Researcher: A phenylalanine juts from a helix of our target, a HEAT repeat domain-containing protein from Pseudomonadota, amid many charged side chains. The binder is a nanobody.

The target sequence is: MIHSAEEFKRYVESDNEEEFLKSRDAASDYVWFDILSKYPDLARQVAFNNTISMSVLEKLSDSEDSEVRWNVATKRRINRLIFERLAHDSDSSIRHRIACNPKVPADILTQLASDDDELVAEAAKKRLKI

The starting nanobody is: EVQLVESGGGLVQPGGSLRLSCAASGFTLSVWYMSWVRQAPGKGLEWIGRINEDGYTAYNPSLKSLVTISRDNSKNTLYLQMNSLRAEDTATYYCARAKGNTGGDGDRILGSLAYWGQGTTVTVSS

Predicted complex (target, then binder):
């Protein structure tokens, strides 16, 4: 269990792998939001944590950092709101990642088959077999 | 002990392709940002790109059409695929890992790279 934003920061900055891997432990939503407020550059590391709640994932899906949003797009457990948001993302690499997500709703995948970006549309059509 | 060992370098003709490998030991490669860097003879270090834990890749814009970074987590190995090689791609190629795992891009990441392999030399010549 991660008990503070400062504890998380210490873990992700550690050169010791055992200590670094403690950054993958669970924390309360309060701790996650405190990290994102105090240390916004650590949002990339928060996004790698597989225990973060849907509320934290929703916050990350709005990040100004496209790498953070792309990492959210990889998650199989994201909800429909996040799928819809990221399927309309301005960055085509994020829309492509949604088209490749195994859990993407079929109607969203169908929408992506008509995407302006050729690679996004091709990925969606391949999954739909059209 | 963190170790990185590059392999797969050698002589290749212009227009050819080559895949470099970086075998990692002493740490779990997939949870760290990993970079490829090169140094042409008489030149400074040039960051090629990186891959993150979830598979996101970022590339030096001048090289993005020529290279692809991938990895095989079951072998703890990082790869650099290079295509359409030119004489100016002649260099020693290194894989590297930062101290700490905060990420970074471009020349700023070069200063944070603490663990380096010995490099593998690629010569592009007819």
């Amino acid at each position: 269990m991660i008990h503070s934003a400062e504890e998380f920061k210490r873990y992700v900055e550690s050169d010791n792998e055992e200590e670094f891997l403690k950054s993958r432990d669970a924390a309360s939503d309060y701790v996650w939001f405190d990290i994102l407020s105090k240390y916004p550059d650590l949002a990339r590391q928060v996004a790698f944590n597989n225990t973060i709640s849907m509320s934290v994932l929703e916050k990350l899906s709005d990040s100004e950092d496209s790498e953070v949003r792309w990492n959210v797009a990889t998650k199989r457990r994201i909800n429909r709101l996040i799928f819809e948001r990221l399927a309309h993302d301005s960055d085509s690499s994020i829309r492509h990642r949604i088209a490749c997500n195994p859990k993407v709703p079929a109607d969203i995948l169908t929408q992506l088959a008509s995407d302006d970006d050729e690679l996004v549309a091709e990925a969606a059509k391949k999954r739909l077999k059209i | 002990e963190v170790q990185l060992v590059e392999s797969g370098g050698g002589l290749v003709q212009p227009g050819g392709s080559l895949r470099l490998s970086c075998a990692a030991s002493g740490f779990t490669l997939s949870v760290w940002y990993m970079s490829w860097v090169r140094q042409a003879p008489g030149k400074g270090l040039e960051w090629i790109g990186r891959i993150n834990e979830d598979g996101y890749t970022a590339y030096n814009p001048s090289l993005k059409s020529l290279v692809t970074i991938s990895r095989d987590n079951s072998k703890n190995t990082l790869y650099l695929q290079m295509n359409s090689l030119r004489a100016e791609d002649t260099a020693t190629y290194y894989c590297a890992r930062a101290k700490g795992n905060t990420g970074g891009d471009g020349d700023r990441i070069l200063g944070s790279l603490a663990y380096w392999g010995q490099g593998t030399t690629v010569t592009v010549s007819s």

How do they meet?

Modeller: That phenylalanine is F48, numbering each chain sequentially rather than by an antibody scheme. The binder's CDR2 loop covers it and target E67, W70 and N71. CDR1 reaches target E17 and F20 as well as F48, while CDR3 spans target D15 to R44. Every interface here is generated by a model, and its effects on binding are predicted, not measured.

Researcher: The starting design is our baseline. What does D105E do in CDR3?

Modeller: Binder D105 forms a salt bridge with target R44 and sits near the like charge of target E67. With glutamate, predicted binding is about the same, so D105 stays. The longer side chain loses the bridge and remains near E67, which suggests this bridge adds little overall.

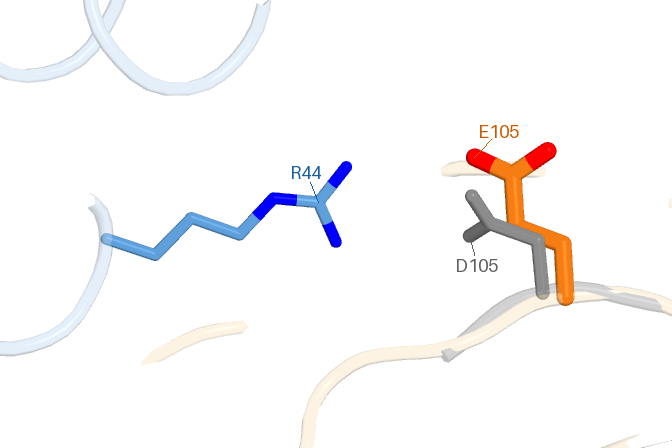
D105E beside target R44, with the old side chain gray, the new one orange and target residues blue. Here and below, any dashes link polar atoms that lie close in one sampled model; only those that persist from model to model count as bonds in the text.

Researcher: Binder R97, also in CDR3, makes a salt bridge with target D15. What about R97D?

Modeller: Predicted binding is far weaker, and the change is dropped. The variant cannot be placed reliably on the target, so its contacts are unknown. Reversing the charge plausibly turns attraction to D15 into repulsion.

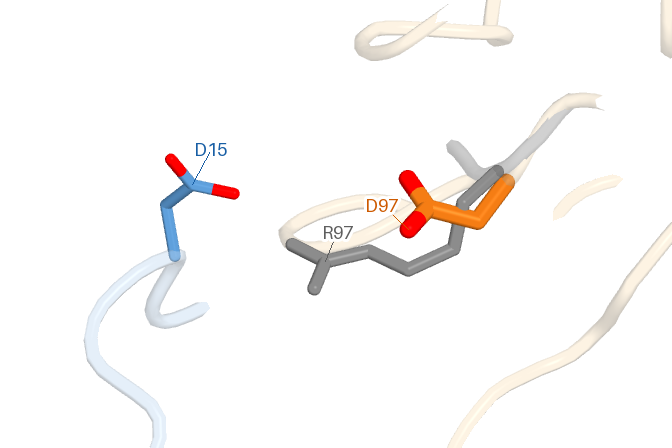
R97D laid onto the earlier design's pose, with target D15.

Researcher: And R97A, which puts a small neutral residue in place of that partner for D15?

Modeller: This too is a much poorer predicted binder, again without a trustworthy pose. Alanine brings no negative charge, so repulsion alone cannot explain both trials. The likelier common cause is losing the arginine and its bridge. R97 stays.

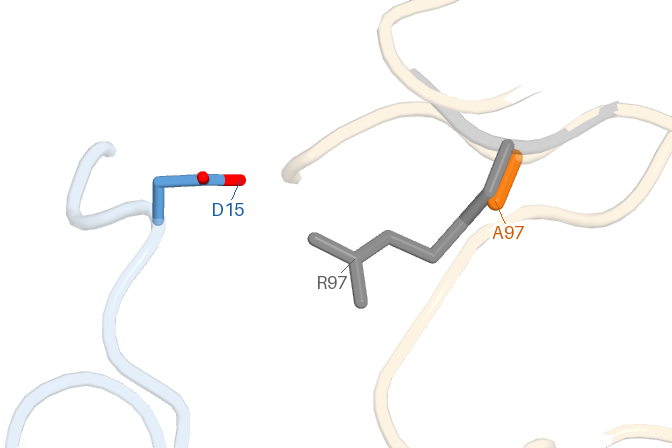
R97A near target D15, overlaid on the earlier design's pose.

Researcher: Nearby, binder K99 rests against the same target D15. How does K99S fare?

Modeller: It is expected to hurt, so lysine remains. Serine only grazes target E13 and D15. Further away, binder Y33 and N52 lose their hydrogen bonds to target E67 and N71 respectively, and N52 leaves F48. A long side chain here may help seat the whole binder.

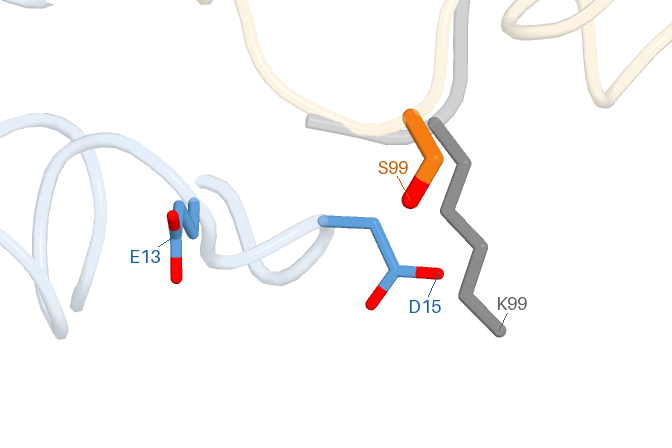
K99S with target E13 and D15.

Researcher: What happens with N101M in the same loop?

Modeller: Binder N101 lies against target F20, with backbone hydrogen bonds to target V12 and Q45. Methionine makes predicted binding weaker and is not kept. It preserves the V12 bond and the F20 contact, but now merely leans on Q45. That packing apparently does not repay the lost hydrogen bond.

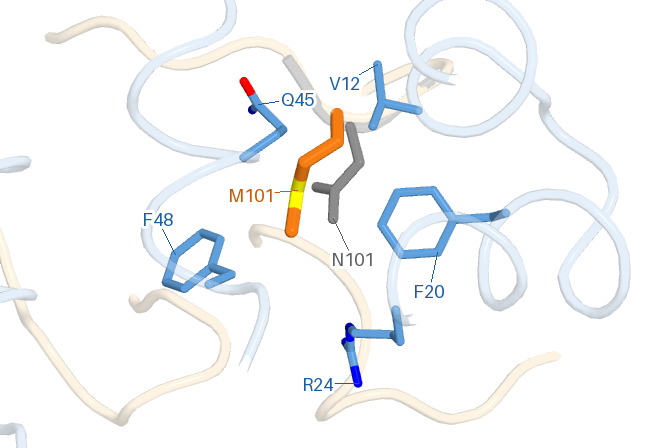
N101M among target V12, F20, R24, Q45 and F48.

Researcher: In CDR1, T28 hydrogen-bonds to target E17 through both backbone and side chain. What does T28L do?

Modeller: Predicted binding hardly moves, and the baseline stands. Leucine keeps the backbone bond and nestles against E17, while binder N101 loses its backbone bond to target V12. The threonine hydroxyl seems replaceable, perhaps because packing makes up for it.

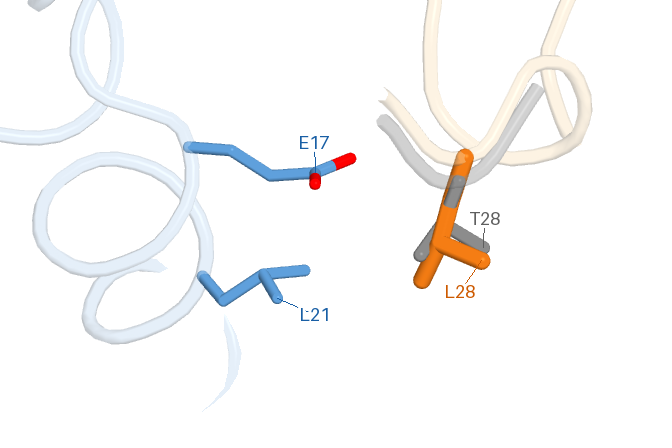
T28L beside target E17 and L21.

Researcher: In CDR2, E53 forms a salt bridge with target R24 and touches F48. What about E53P?

Modeller: Predicted binding is stronger, and this becomes the baseline. Proline gives up the bridge but stays against F48, and binder N52 gains packing with target E67. A compact nonpolar ring may suit the phenylalanine better than a charged group does, and proline's restricted backbone may steady the loop.

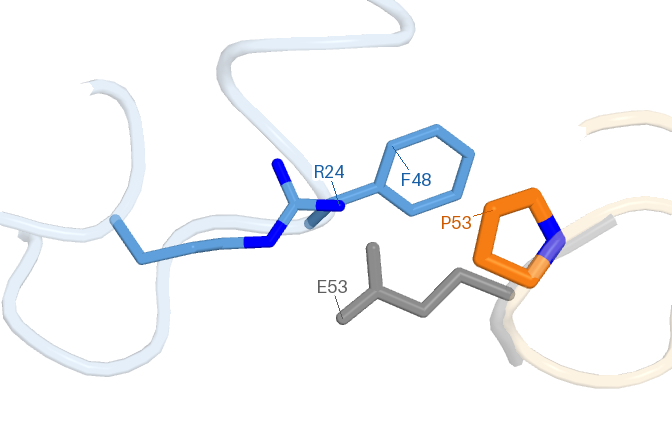
E53P with target R24 and F48.

Researcher: From there, how does P53W/D54I compare?

Modeller: Both binder residues touch target F48, and D54 also pairs with the charge of target K75. The result is a poorer predicted binder, so neither change is kept. W53 contacts target Q45 and F48, while I54 contacts F48, W70 and N71 without the K75 bridge. Binder D105 gains a bridge to target R44, but Y33 and N52 lose their packing on F48. The added bulk may crowd out these neighbours, though neither change can be blamed alone.

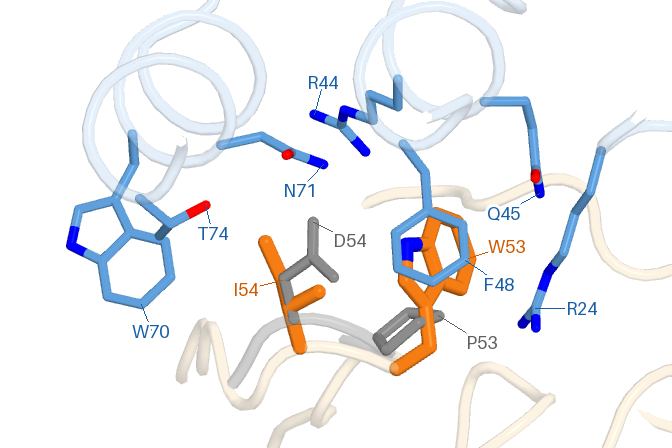
P53W/D54I with target residues including Q45, F48, W70 and N71.

Researcher: What about N52E/R97N, which spans CDR2 and CDR3?

Modeller: Binder N52 sits against target F48 and E67 and hydrogen-bonds to E67 and N71, while R97 bridges to target D15. The pair is expected to hurt greatly and is discarded. No dependable pose emerges. Losing R97 could be enough, given the earlier trials there. A new acid beside E67 might also be unfavorable, but this trial cannot separate that effect.

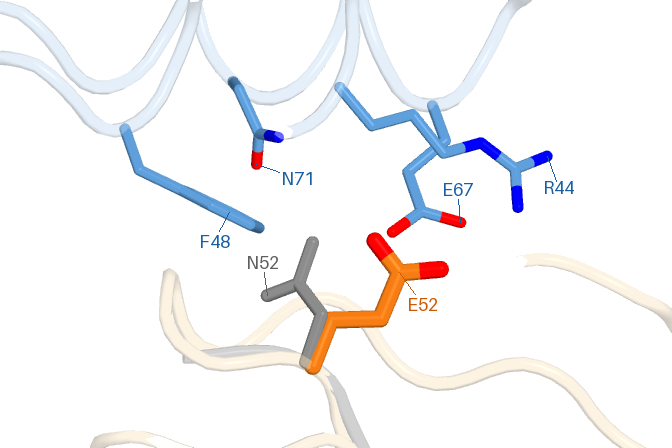
N52E laid onto the earlier design's pose, with target R44, F48, E67 and N71.

Researcher: And R50F/G100V, in those same loops?

Modeller: Binder R50 forms a salt bridge with target E67 but lies near the positive target R44. Binder G100 makes a backbone hydrogen bond to target D15. Predicted binding is essentially unchanged, so the baseline holds. F50 now rests on E67 and V100 on target E13, while binder D54 gains contact with target N71 and W32 loses its packing on target E17. New packing and less repulsion may offset the lost polar bonds, or the two changes may cancel.

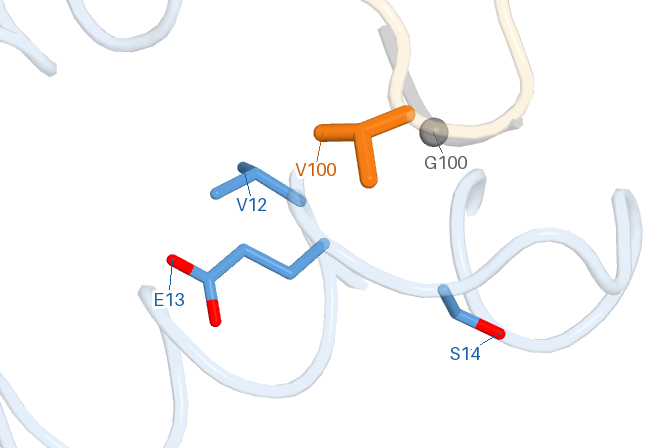
G100V beside target V12, E13 and S14.

Researcher: Y33 in CDR1 lies against target F48 and E67 and hydrogen-bonds to the latter. What does Y33K do?

Modeller: It comes out level in predicted binding and is not adopted. Lysine finds no lasting partner, even with E67 nearby. Binder N52 loses packing, while D54 gains contact with target W70 and N71, including a hydrogen bond to N71. Those CDR2 gains may compensate for the missing ring.

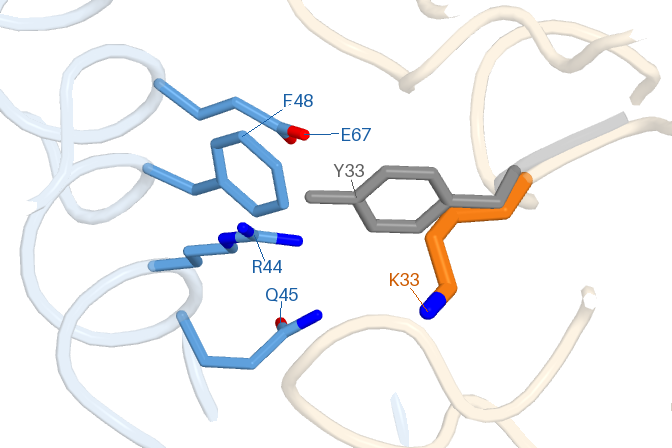
Y33K among target R44, Q45, F48 and E67.

Researcher: G104 in CDR3 only brushes target R44. How about G104Q?

Modeller: It is expected to help, and it joins E53P in the baseline. Glutamine itself makes no persistent contact with the target. Binder D54 gains packing on target W70 and a hydrogen bond to N71, while Y33 lets go of target E67 and N52 of F48. These contacts don't clearly explain the gain, although an effect on loop shape is possible.

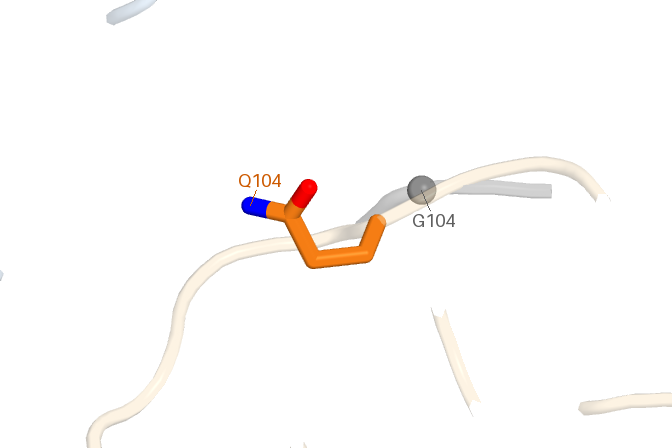
G104Q, with no target residue close enough to be drawn.

Researcher: On this baseline, binder K99 still leans on target D15. What does K99R do?

Modeller: Predicted binding stays much the same, and lysine is retained. Arginine keeps the packing and adds a salt bridge to D15. Binder Y33 and N52 recover the contacts they just lost, while D54 gives up those it gained. Taken with K99S, this suggests that reaching D15 matters more than adding a bridge to it.

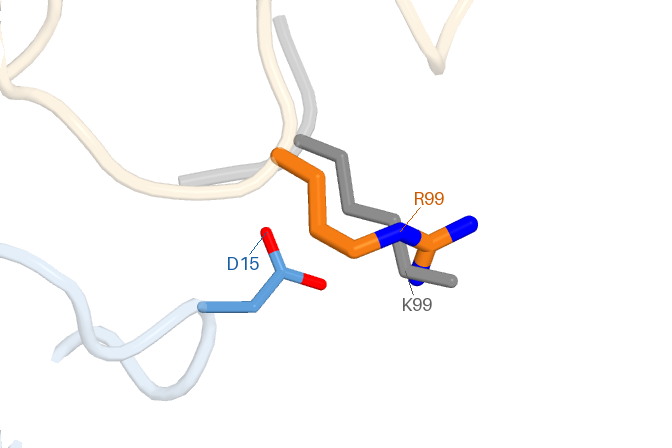
K99R beside target D15.

Researcher: Binder Y33 now touches only target F48. What about Y33M?

Modeller: That gives a poorer predicted binder, so tyrosine stays. Methionine also touches F48, so the contacts offer no explanation. Nor can we say that an aromatic ring is required, since lysine is tolerated here on the earlier baseline.

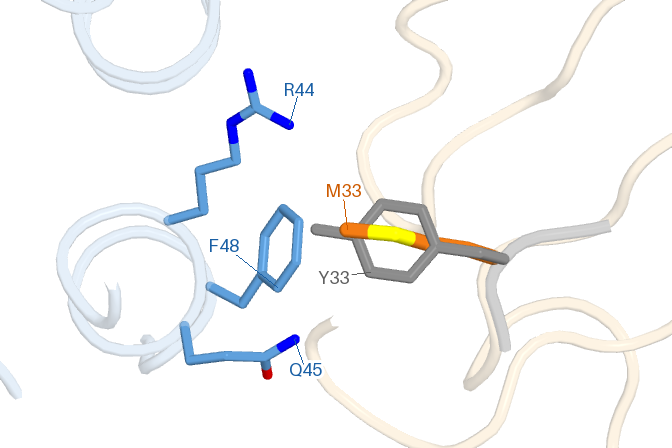
Y33M with target R44, Q45 and F48.

Researcher: How does V31L/D54L fare, with a leucine in both CDR1 and CDR2?

Modeller: Binder V31 lies against target F20 and L21. Binder D54 contacts target F48, W70 and N71, with a hydrogen bond to N71. Predicted binding is stronger, and both changes enter the baseline. L31 sits against target E17 and L21, and L54 against F48 and N71. Binder Y33 regains target E67 and N52 regains F48, although W32 loses E17 and R50 loses its bridge to E67. Leucine plausibly suits the nonpolar surfaces around L21 and F48, but the credit belongs to the pair.

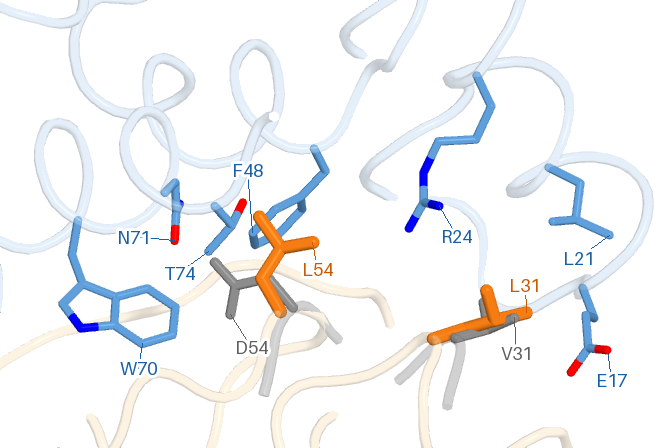
V31L/D54L with target residues including E17, L21, F48 and N71.

Researcher: With those leucines in place, what does K99R do where the lysine meets target D15?

Modeller: Again there is no appreciable difference in predicted binding, and K99 stays. Arginine adds its salt bridge to D15, but binder G100 loses its backbone bond to that residue. D15 may already be so well served that another bridge adds little.

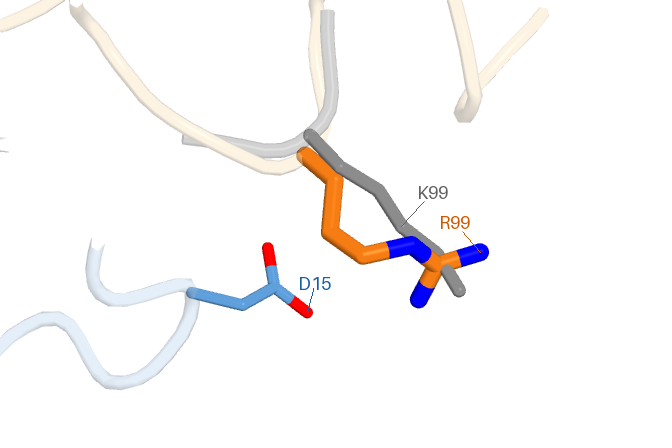
K99R and target D15 in the leucine-bearing design.

Researcher: What about W32Y/N101D, in CDR1 and CDR3?

Modeller: Binder W32 now rests on target D15, and N101 has its backbone bonds to target V12 and Q45 and its contact with F20. Predicted binding is far weaker, and the pair is rejected. The binder shifts, leaving Y32 without a stable contact and D101 just skimming target W70 and T74. Binder R97 and G100 lose their bonds to D15, and N52 its bond to target N71. An added negative charge near this acidic stretch of the target could be responsible, as could the smaller ring at 32.

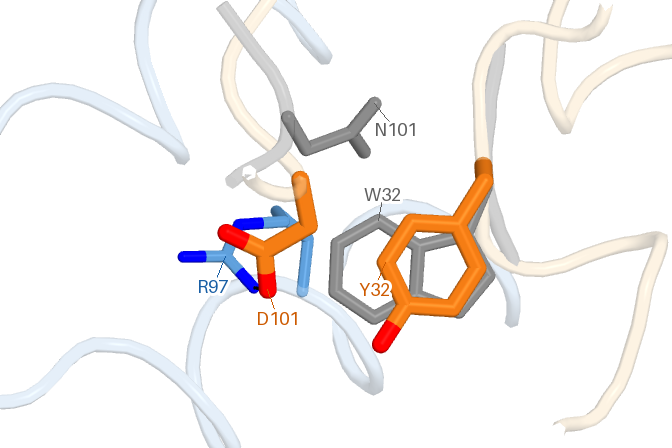
W32Y/N101D with the old binder laid onto the new pose, showing the target's own R97.

Researcher: Y56 in CDR2 lies against target E67 and W70. What does Y56F do?

Modeller: It is expected neither to help nor to hurt, so the baseline is unchanged. Phenylalanine keeps the same contacts, suggesting that the ring does the work and the hydroxyl is dispensable.

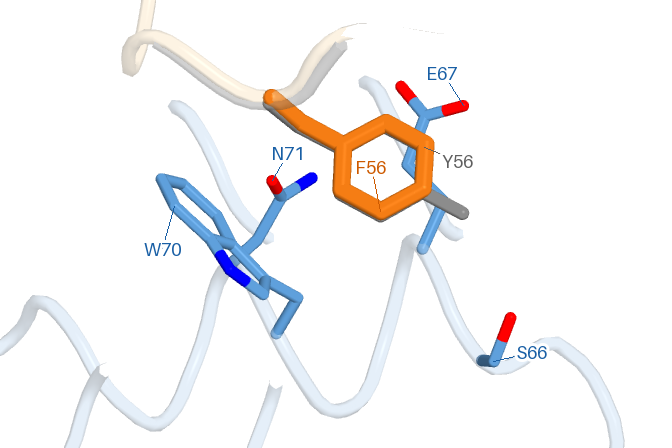
Y56F among target S66, E67, W70 and N71.

Researcher: Which design is best overall?

Modeller: The one carrying V31L/E53P/D54L/G104Q. It is a far better predicted binder than the start, and its interface is modelled with confidence.

Its sequence is: EVQLVESGGGLVQPGGSLRLSCAASGFTLSLWYMSWVRQAPGKGLEWIGRINPLGYTAYNPSLKSLVTISRDNSKNTLYLQMNSLRAEDTATYYCARAKGNTGQDGDRILGSLAYWGQGTTVTVSS

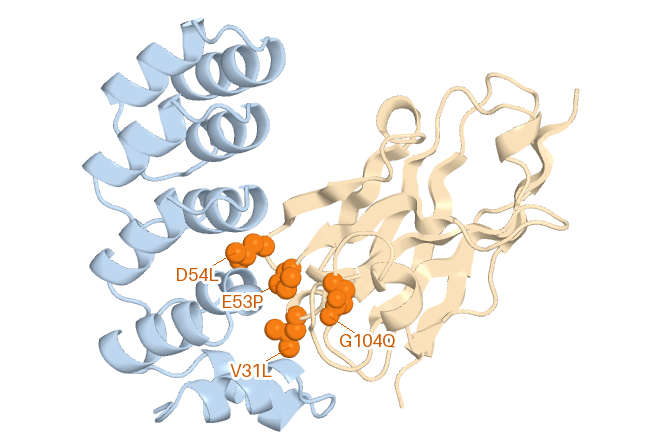
The whole final complex, with the target pale blue, the binder pale orange and side chains that differ from the start as orange spheres.

Researcher: So what does this target want from a binder?

Modeller: Around target D15, the predictions favor arginine at binder position 97, supported by Y115, W32 and the G100 backbone, and a long basic side chain at 99, either lysine or arginine. They also favor keeping asparagine at 101, against target V12, F20 and Q45.

Around target F48, they favor modest nonpolar side chains: proline at binder 53, and leucine at 54 together with the leucine at 31 that meets target L21. Binder N52 and Y33 supply packing and hydrogen bonds near target E67 and N71, and either tyrosine or phenylalanine serves at 56 against target W70. Glutamine at 104 is preferred to glycine, for unclear reasons.

The predictions argue against replacing binder R97, shortening 99 to serine, placing methionine at 33 or 101, and using the pairs P53W/D54I or W32Y/N101D. They also give salt bridges unequal weight: those from binder 50, 53 and 105 appear expendable, while every variant lacking R97 is a far poorer predicted binder.